The target was a DUF2505 domain-containing protein from Nigerium, or possibly one domain of it.

Target sequence: MKLTARHHFKASPDRVLAMLTDPAFLAHACERLGAHSHEVTVDGEASGSPTTSTRAVVEAPSEVSRFIGKTLTVVQTVAWGPRTASGGRDGRLDIAVPGLPVTLTGAAALSGTDAETSIDYDGELTVNVPFVGRQIEEQAAPEITGVLNSQQAIGEEWLATH

Starting minibinder, 90 residues: GSEEYEELEEAVPAFFERKFSSPTLQRAAILLYAIAVIAGNEEAFEDAQDDILEEHGEDDEELQEVFEIVLEIYEAWYNGNLDAIAEILR

Co-folded model of the target and the binder:
């Protein structure tokens, strides 16, 4: 199932990337989204081609918590490329939930001016459950969209206070 | 994958929509099947049935039919018997 989002920030592309590759921001975002625990690593400098990795333990949906456990581990990796000719960035996003047949894989395109940045996310949600994976993807999509909207708001608040 | 499998990927969810009278029962069938596949054991399937019964009431005859059909499809899938699934959908 295809998922798209656009985030907008009143800050330069370099400042937005610095936020998205800041371990303090990534930890803060996990906490704001209700993670029970988190582990964040950043490999490389924001001026180069950094890779971020976030492992967050979150509460499992109540419908399934008795069967798969009370918590899920969500692993997110973003591999950022070097600054493009236009001053933006291209990124590769991979999200997995160990123990579940669920992945979200995609691209991020960060662009803008000294005053404003847009990030275009374009991803593929896959639930690899025989016969009913598409129906589960459709049921999960509104929840995923809600998390994406929260991530934008958290980033906007961070940039306003940092 | 096989052409049989690809046909079943459309046929199974369409069958749940046709067979069950409400979106709630259709979602219960999908959820129960997903739990069975992910957990891979009969105990998890029975526990999922108990949760669904608690939410919807234990006297629902249509819900009992959901459990039976989903179990049949899961067992056929577990045994690699796509022909048995096709028969259930008729």
């Amino acid at each position: 199932m295809k998922l798209t989002a656009r985030h907008h920030f009143k800050a330069s592309p370099d400042r937005v990337l610095a936020m998205l590759t800041d371990p303090a921001f990534l930890a803060h975002a996990c906490e704001r989204l209700g993670a029970h625990s988190h582990e964040v690593t950043v490999d490389g400098e924001a001026s180069g081609s950094p890779t971020t990795s976030t492992r967050a333990v979150v509460e499992a949906p109540s419908e399934v918590s008795r069967f798969i456990g009370k918590t899920l581990t969500v692993v997110q990796t973003v591999a950022w490329g070097p600054r493009t000719a236009s001053g933006g960035r291209d990124g590769r996003l991979d999200i997995a939930v160990p123990g579940l047949p669920v992945t979200l894989t995609g691209a991020a395109a960060l662009s803008g001016t000294d005053a404003e940045t847009s990030i275009d996310y374009d991803g593929e949600l896959t639930v690899n459950v025989p016969f009913v994976g598409r129906q589960i993807e459709e049921q999960a999509a509104p929840e995923i969209t809600g998390v994406l909207n929260s991530q934008q708001a958290i980033g906007e608040e961070w940039l306003a206070t940092h | 994958g096989s052409e049989e499998y690809e046909e079943l990927e459309e046929a199974v969810p369409a069958f749940f929509e046709r067979k069950f009278s409400s979106p709630t029962l259709q979602r219960a069938a999908i959820l129960l099947y997903a739990i069975a596949v992910i957990a891979g054991n009969e105990e998890a399937f029975e526990d999922a049935q108990d949760d669904i019964l608690e939410e919807h009431g234990e006297d629902d005859e249509e819900l009992q039919e959901v459990f039976e059909i989903v179990l049949e499809i899961y067992e056929a899938w577990y045994n690699g018997n796509l022909d048995a699934i096709a028969e259930i959908l008729r």

The site combined a hydrophobic target loop, Val129 to Val132, with the helix following it, a helical patch at Arg66 and Phe67, and a loop bearing Leu100 and Pro101. All structures and binding effects described here were computed rather than measured. Each candidate edited the baseline, the best binder so far.

## Candidate 1: Pro13Tyr

Pro13, in the binder's first helix, rested against target Gln135. With tyrosine there, the design ranked far worse and was dropped. No reliable pose emerged, so crowding by the large ring was only a possible explanation.

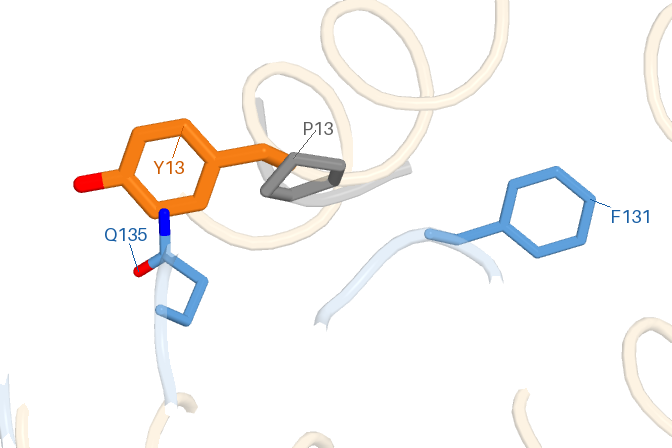
Pro13Tyr near target Phe131 and Gln135, with the old side chain gray, the new one orange and target residues blue. Only one of the repeated predictions is pictured each time, with dashes for its possible hydrogen bonds; the text follows the consensus of the predictions, so the two can differ.

## Candidate 2: Leu31Phe

Leu31, in the binder's second helix, only grazed target Glu63 and Val64. Phenylalanine was predicted to strengthen binding and entered the baseline. Its ring packed against target Phe67, an aromatic pairing that probably outweighed the packing lost elsewhere.

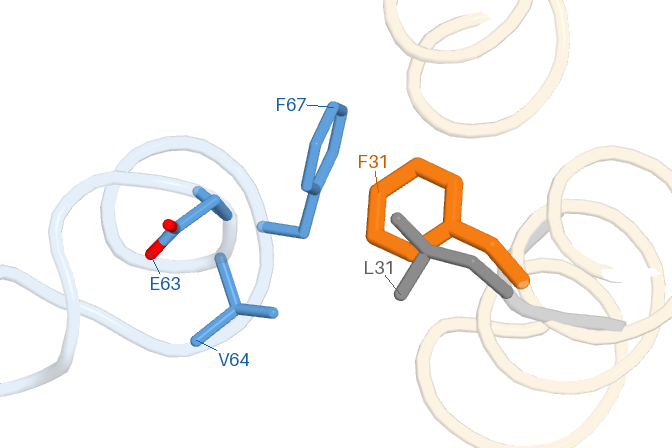
Leu31Phe with target Glu63, Val64 and Phe67.

## Candidate 3: Ala11Arg

Ala11, in the binder's first helix, had no lasting contact with the target. The edit was predicted to be neutral and was not kept. Arginine found no steady partner either, which likely explained the result.

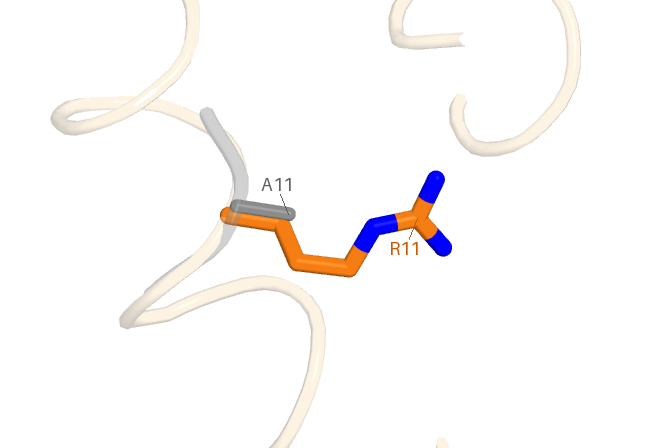
Ala11Arg, with no target residue close enough to draw.

## Candidate 4: Glu9Asn/Tyr33Phe

Binder Glu9 now only brushed target Phe131, while Tyr33, in the binder's second helix, lay along target Val129 to Val132. The pair ranked better and was carried forward. Asn9 hydrogen-bonded to the backbone of target Phe131, and Phe33 packed against target Pro130 and Phe131. Either the new bond or the removal of a hydroxyl beside a hydrophobic loop could have helped, but neither edit was tried alone.

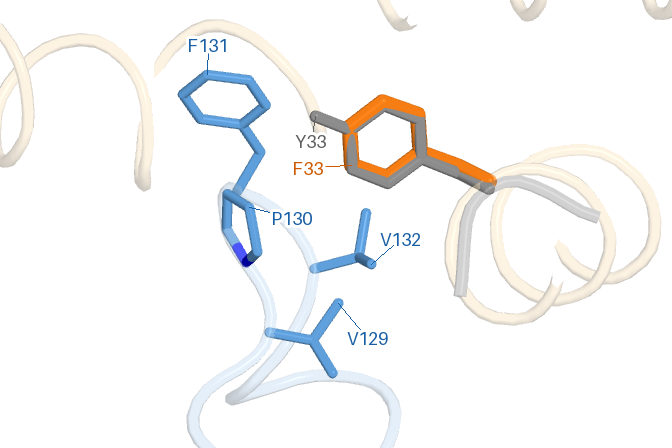
Tyr33Phe beside target Val129, Pro130, Phe131 and Val132.

## Candidate 5: Ile85Ser

Ile85 reached target Phe131 from the binder's fifth helix. Serine was predicted to weaken binding, so isoleucine stayed. The short polar side chain made no stable target contact, presumably leaving the ring less well enclosed.

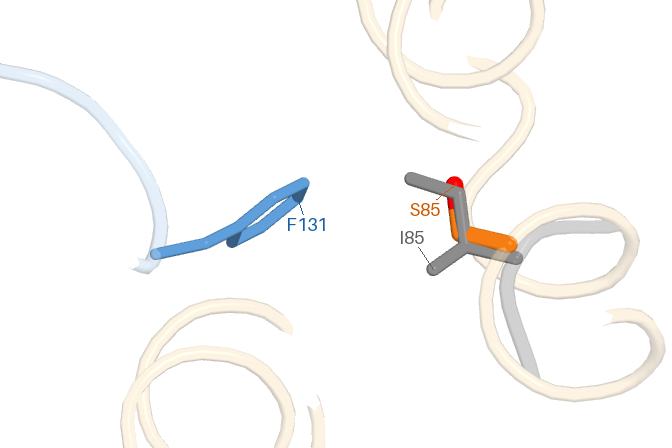
Ile85Ser with target Phe131.

## Candidate 6: Val37Leu

Val37, in the binder's second helix, sat against target Val129 and Pro130. Leucine ranked far worse and was discarded. It touched the same residues, but binder Phe33 lost target Pro130, and binder Ile73 lost target Phe131. The larger side chain may have disturbed a close fit around the loop.

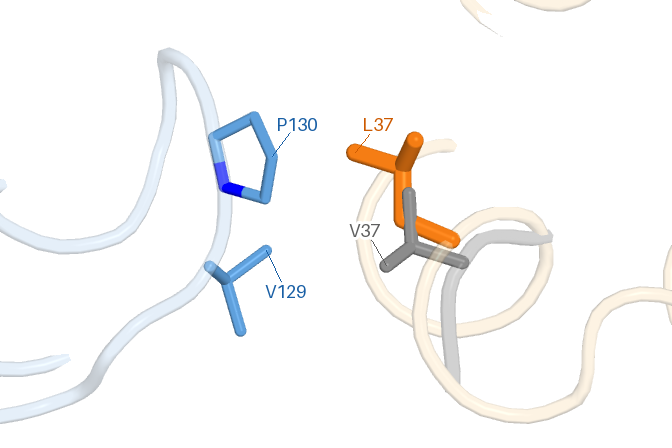
Val37Leu against target Val129 and Pro130.

## Candidate 7: Ile38Asn/Trp77Met

Binder Ile38 touched target Pro101 and Val129, and binder Trp77 covered target Pro130 and Phe131. Together the edits were predicted to be strongly deleterious, and the baseline stood. Asn38 kept target Pro101 and hydrogen-bonded to the backbone of target Gly99, while Met77 retained tryptophan's partners. Binder Asp47, however, lost target Arg66 and Phe67. Reduced hydrophobic bulk at either position may have shifted the pose.

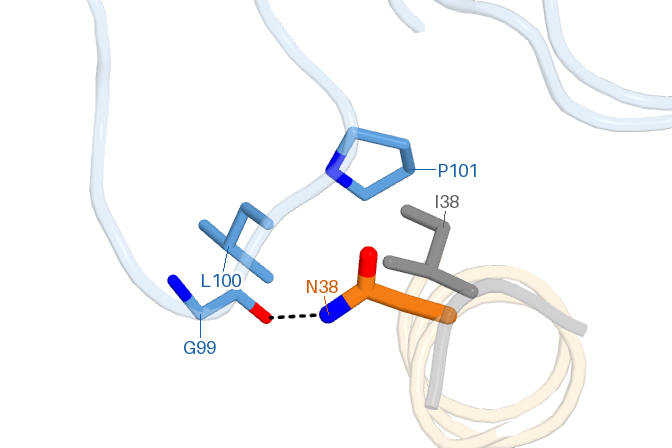
Ile38Asn near target Gly99, Leu100 and Pro101, with the old binder laid onto the new pose.

## Candidate 8: Tyr5Trp

Tyr5, in the binder's opening loop, leaned on target Pro130 and Phe131. Tryptophan ranked about the same and was not adopted. It met the same partners, suggesting that either aromatic side chain covered this surface adequately.

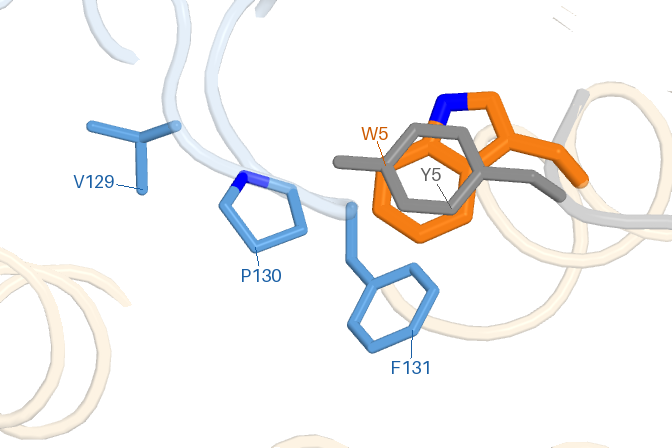
Tyr5Trp beside target Val129, Pro130 and Phe131.

## Candidate 9: Leu8Asn/Asp51Asn

Binder Leu8 contacted target Phe131, and Asp51, in the binder's third helix, formed a salt bridge with target Arg66. The combination was predicted to be harmful and was set aside. Asn8 still touched target Phe131, while Asn51 hydrogen-bonded to target Arg66 and packed against it and Phe67. Losing the charge at position 51 was a plausible cost, though binder Glu54 gained a salt bridge to that arginine and neither edit was isolated.

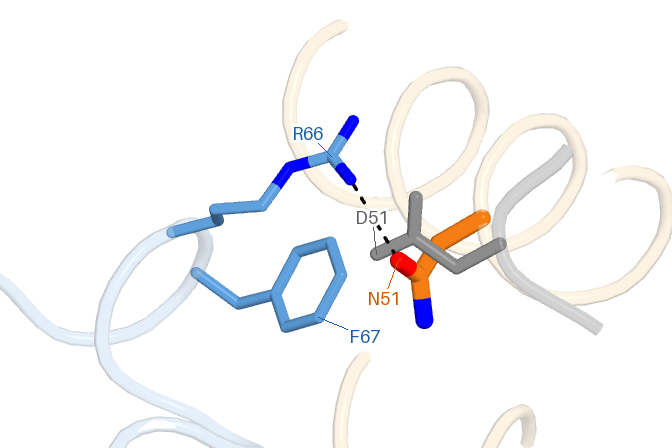
Asp51Asn with target Arg66 and Phe67.

## Candidate 10: Ala34Gly/Ala48Glu

Binder Ala34 lightly touched target Val129 and Ile136, while binder Ala48 lay against target Phe67. This candidate ranked far worse, and both alanines remained. Gly34 made only faint contacts, and Glu48 still met target Phe67, but binder Phe31 lost that ring. Glycine may have loosened the second helix, or glutamate may have been too large and polar for its hydrophobic neighbor.

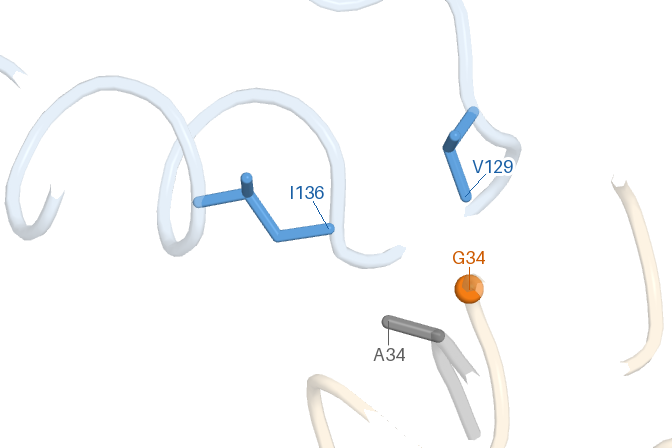
Ala34Gly near target Val129 and Ile136.

## Candidate 11: Ile35Leu/Asp47Ser

Binder Ile35 and Asp47 both touched target Phe67, and Asp47 also engaged target Arg66 through packing and a backbone hydrogen bond. Binding was predicted to weaken greatly, so neither edit was kept. Leu35 held on to target Phe67, but Ser47 had no steady partner and binder Phe31 lost the ring. Removing aspartate's contacts was a likely cause, although leucine's different branching could have contributed.

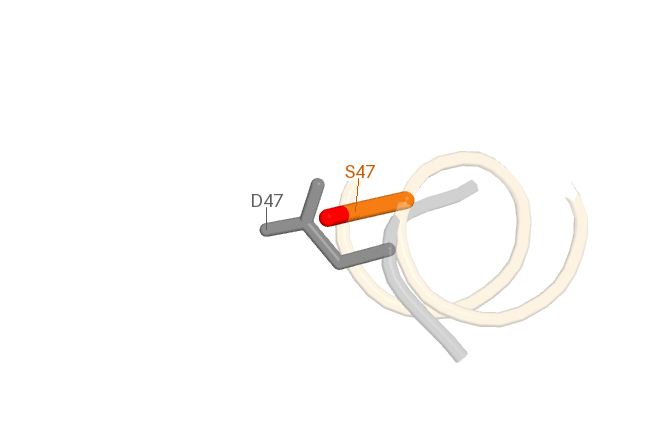
Asp47Ser, with the old binder laid onto the new pose and no target residue near enough to draw.

## Candidate 12: Leu8Glu

Leu8, in the binder's first helix, packed against target Phe131. Glutamate was predicted to be beneficial and joined the baseline. It still touched the ring, perhaps through its methylene groups, but the contacts did not explain the gain.

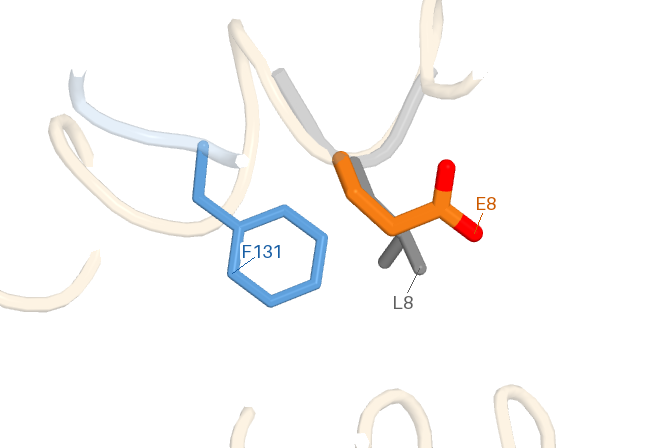
Leu8Glu beside target Phe131.

## Candidate 13: Ala48Leu

Ala48 faced target Phe67 from the binder's third helix. Leucine was predicted to be very harmful and was rejected. It touched that ring too, but binder Phe31 lost it and met target Ile136, while binder Asp47 lost its packing on target Arg66. Glutamate here had accompanied a similar rearrangement, suggesting there was little room beyond a methyl group.

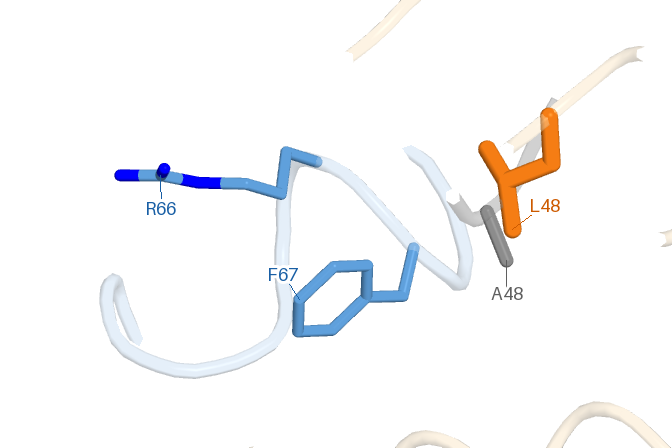
Ala48Leu near target Arg66 and Phe67, with the old binder laid onto the new pose.

## Candidate 14: Ser2Thr

Ser2, in the binder's opening loop, skimmed target Asn128. The ranking was essentially unchanged with threonine, so serine stayed. Thr2 packed along target Asn128, Val129 and Pro130, but added contact from a possibly mobile terminus seemed to count for little.

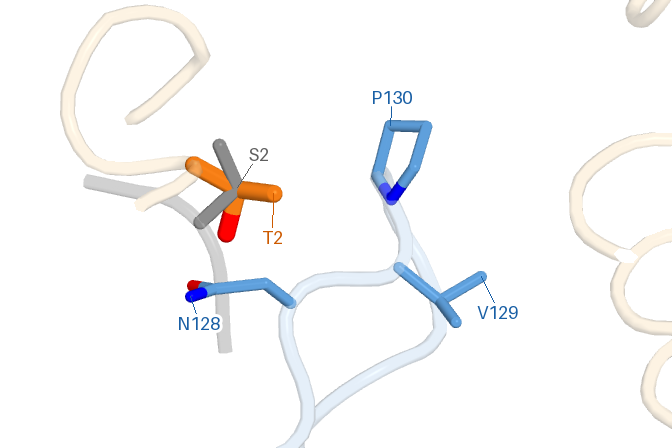
Ser2Thr with target Asn128, Val129 and Pro130.

## Candidate 15: Gly1Glu/Val37Ile

The backbone of binder Gly1 hydrogen-bonded to target Val127 and Glu137, and binder Val37 contacted target Val129 and Pro130. The pair ranked worse and was not retained. Glu1 had no lasting target contact, whereas Ile37 kept valine's partners. The cost could have come from the lost hydrogen bonds or, as suspected with leucine, extra bulk at position 37.

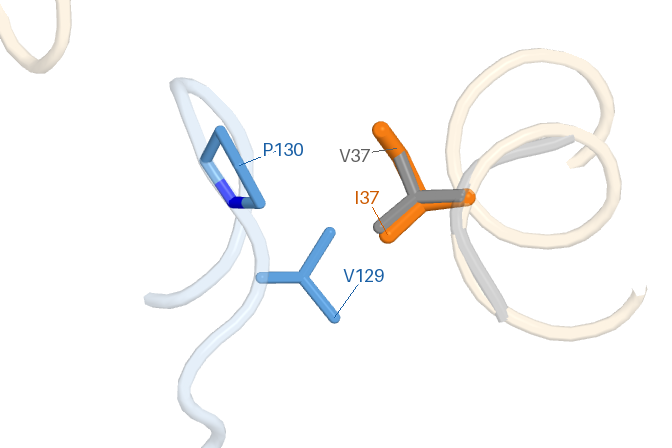
Val37Ile against target Val129 and Pro130.

## The final design

Candidate 12 was the best overall. It carried Leu8Glu/Glu9Asn/Leu31Phe/Tyr33Phe, ranked far better than the start and had a confidently predicted interface.

Final sequence: GSEEYEEENEAVPAFFERKFSSPTLQRAAIFLFAIAVIAGNEEAFEDAQDDILEEHGEDDEELQEVFEIVLEIYEAWYNGNLDAIAEILR

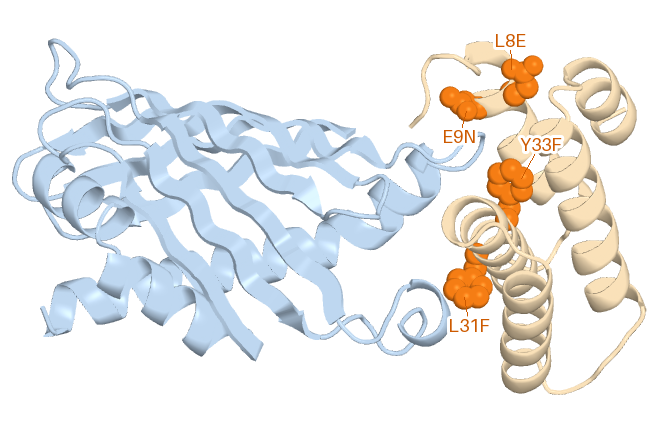
The final complex, with the target pale blue, the binder pale orange and side chains that differ from the start as orange spheres.

## What the target wanted

The predictions favored a largely hydrophobic cradle for target Val129 to Val132, centered on Phe131. The binder supplied aromatics at positions 5, 33 and 77 and aliphatic side chains at 12, 30, 37, 38, 73 and 85. Glutamate was preferred to leucine at position 8, and backbone-binding Asn9 was favored jointly with Phe33.

Around target Phe67, the favored binder had phenylalanine at 31, isoleucine at 35 and a small alanine at 48, with Asp47 and Asp51 forming salt bridges to target Arg66.

The predictions argued most directly against enlarging binder Pro13 to tyrosine or Val37 and Ala48 to leucine, and against trading Ile85 for serine. Replacing binder Gly1, Ala34, Ile35, Ile38, Asp47, Asp51 or Trp77 also looked risky, though that evidence came only from paired edits.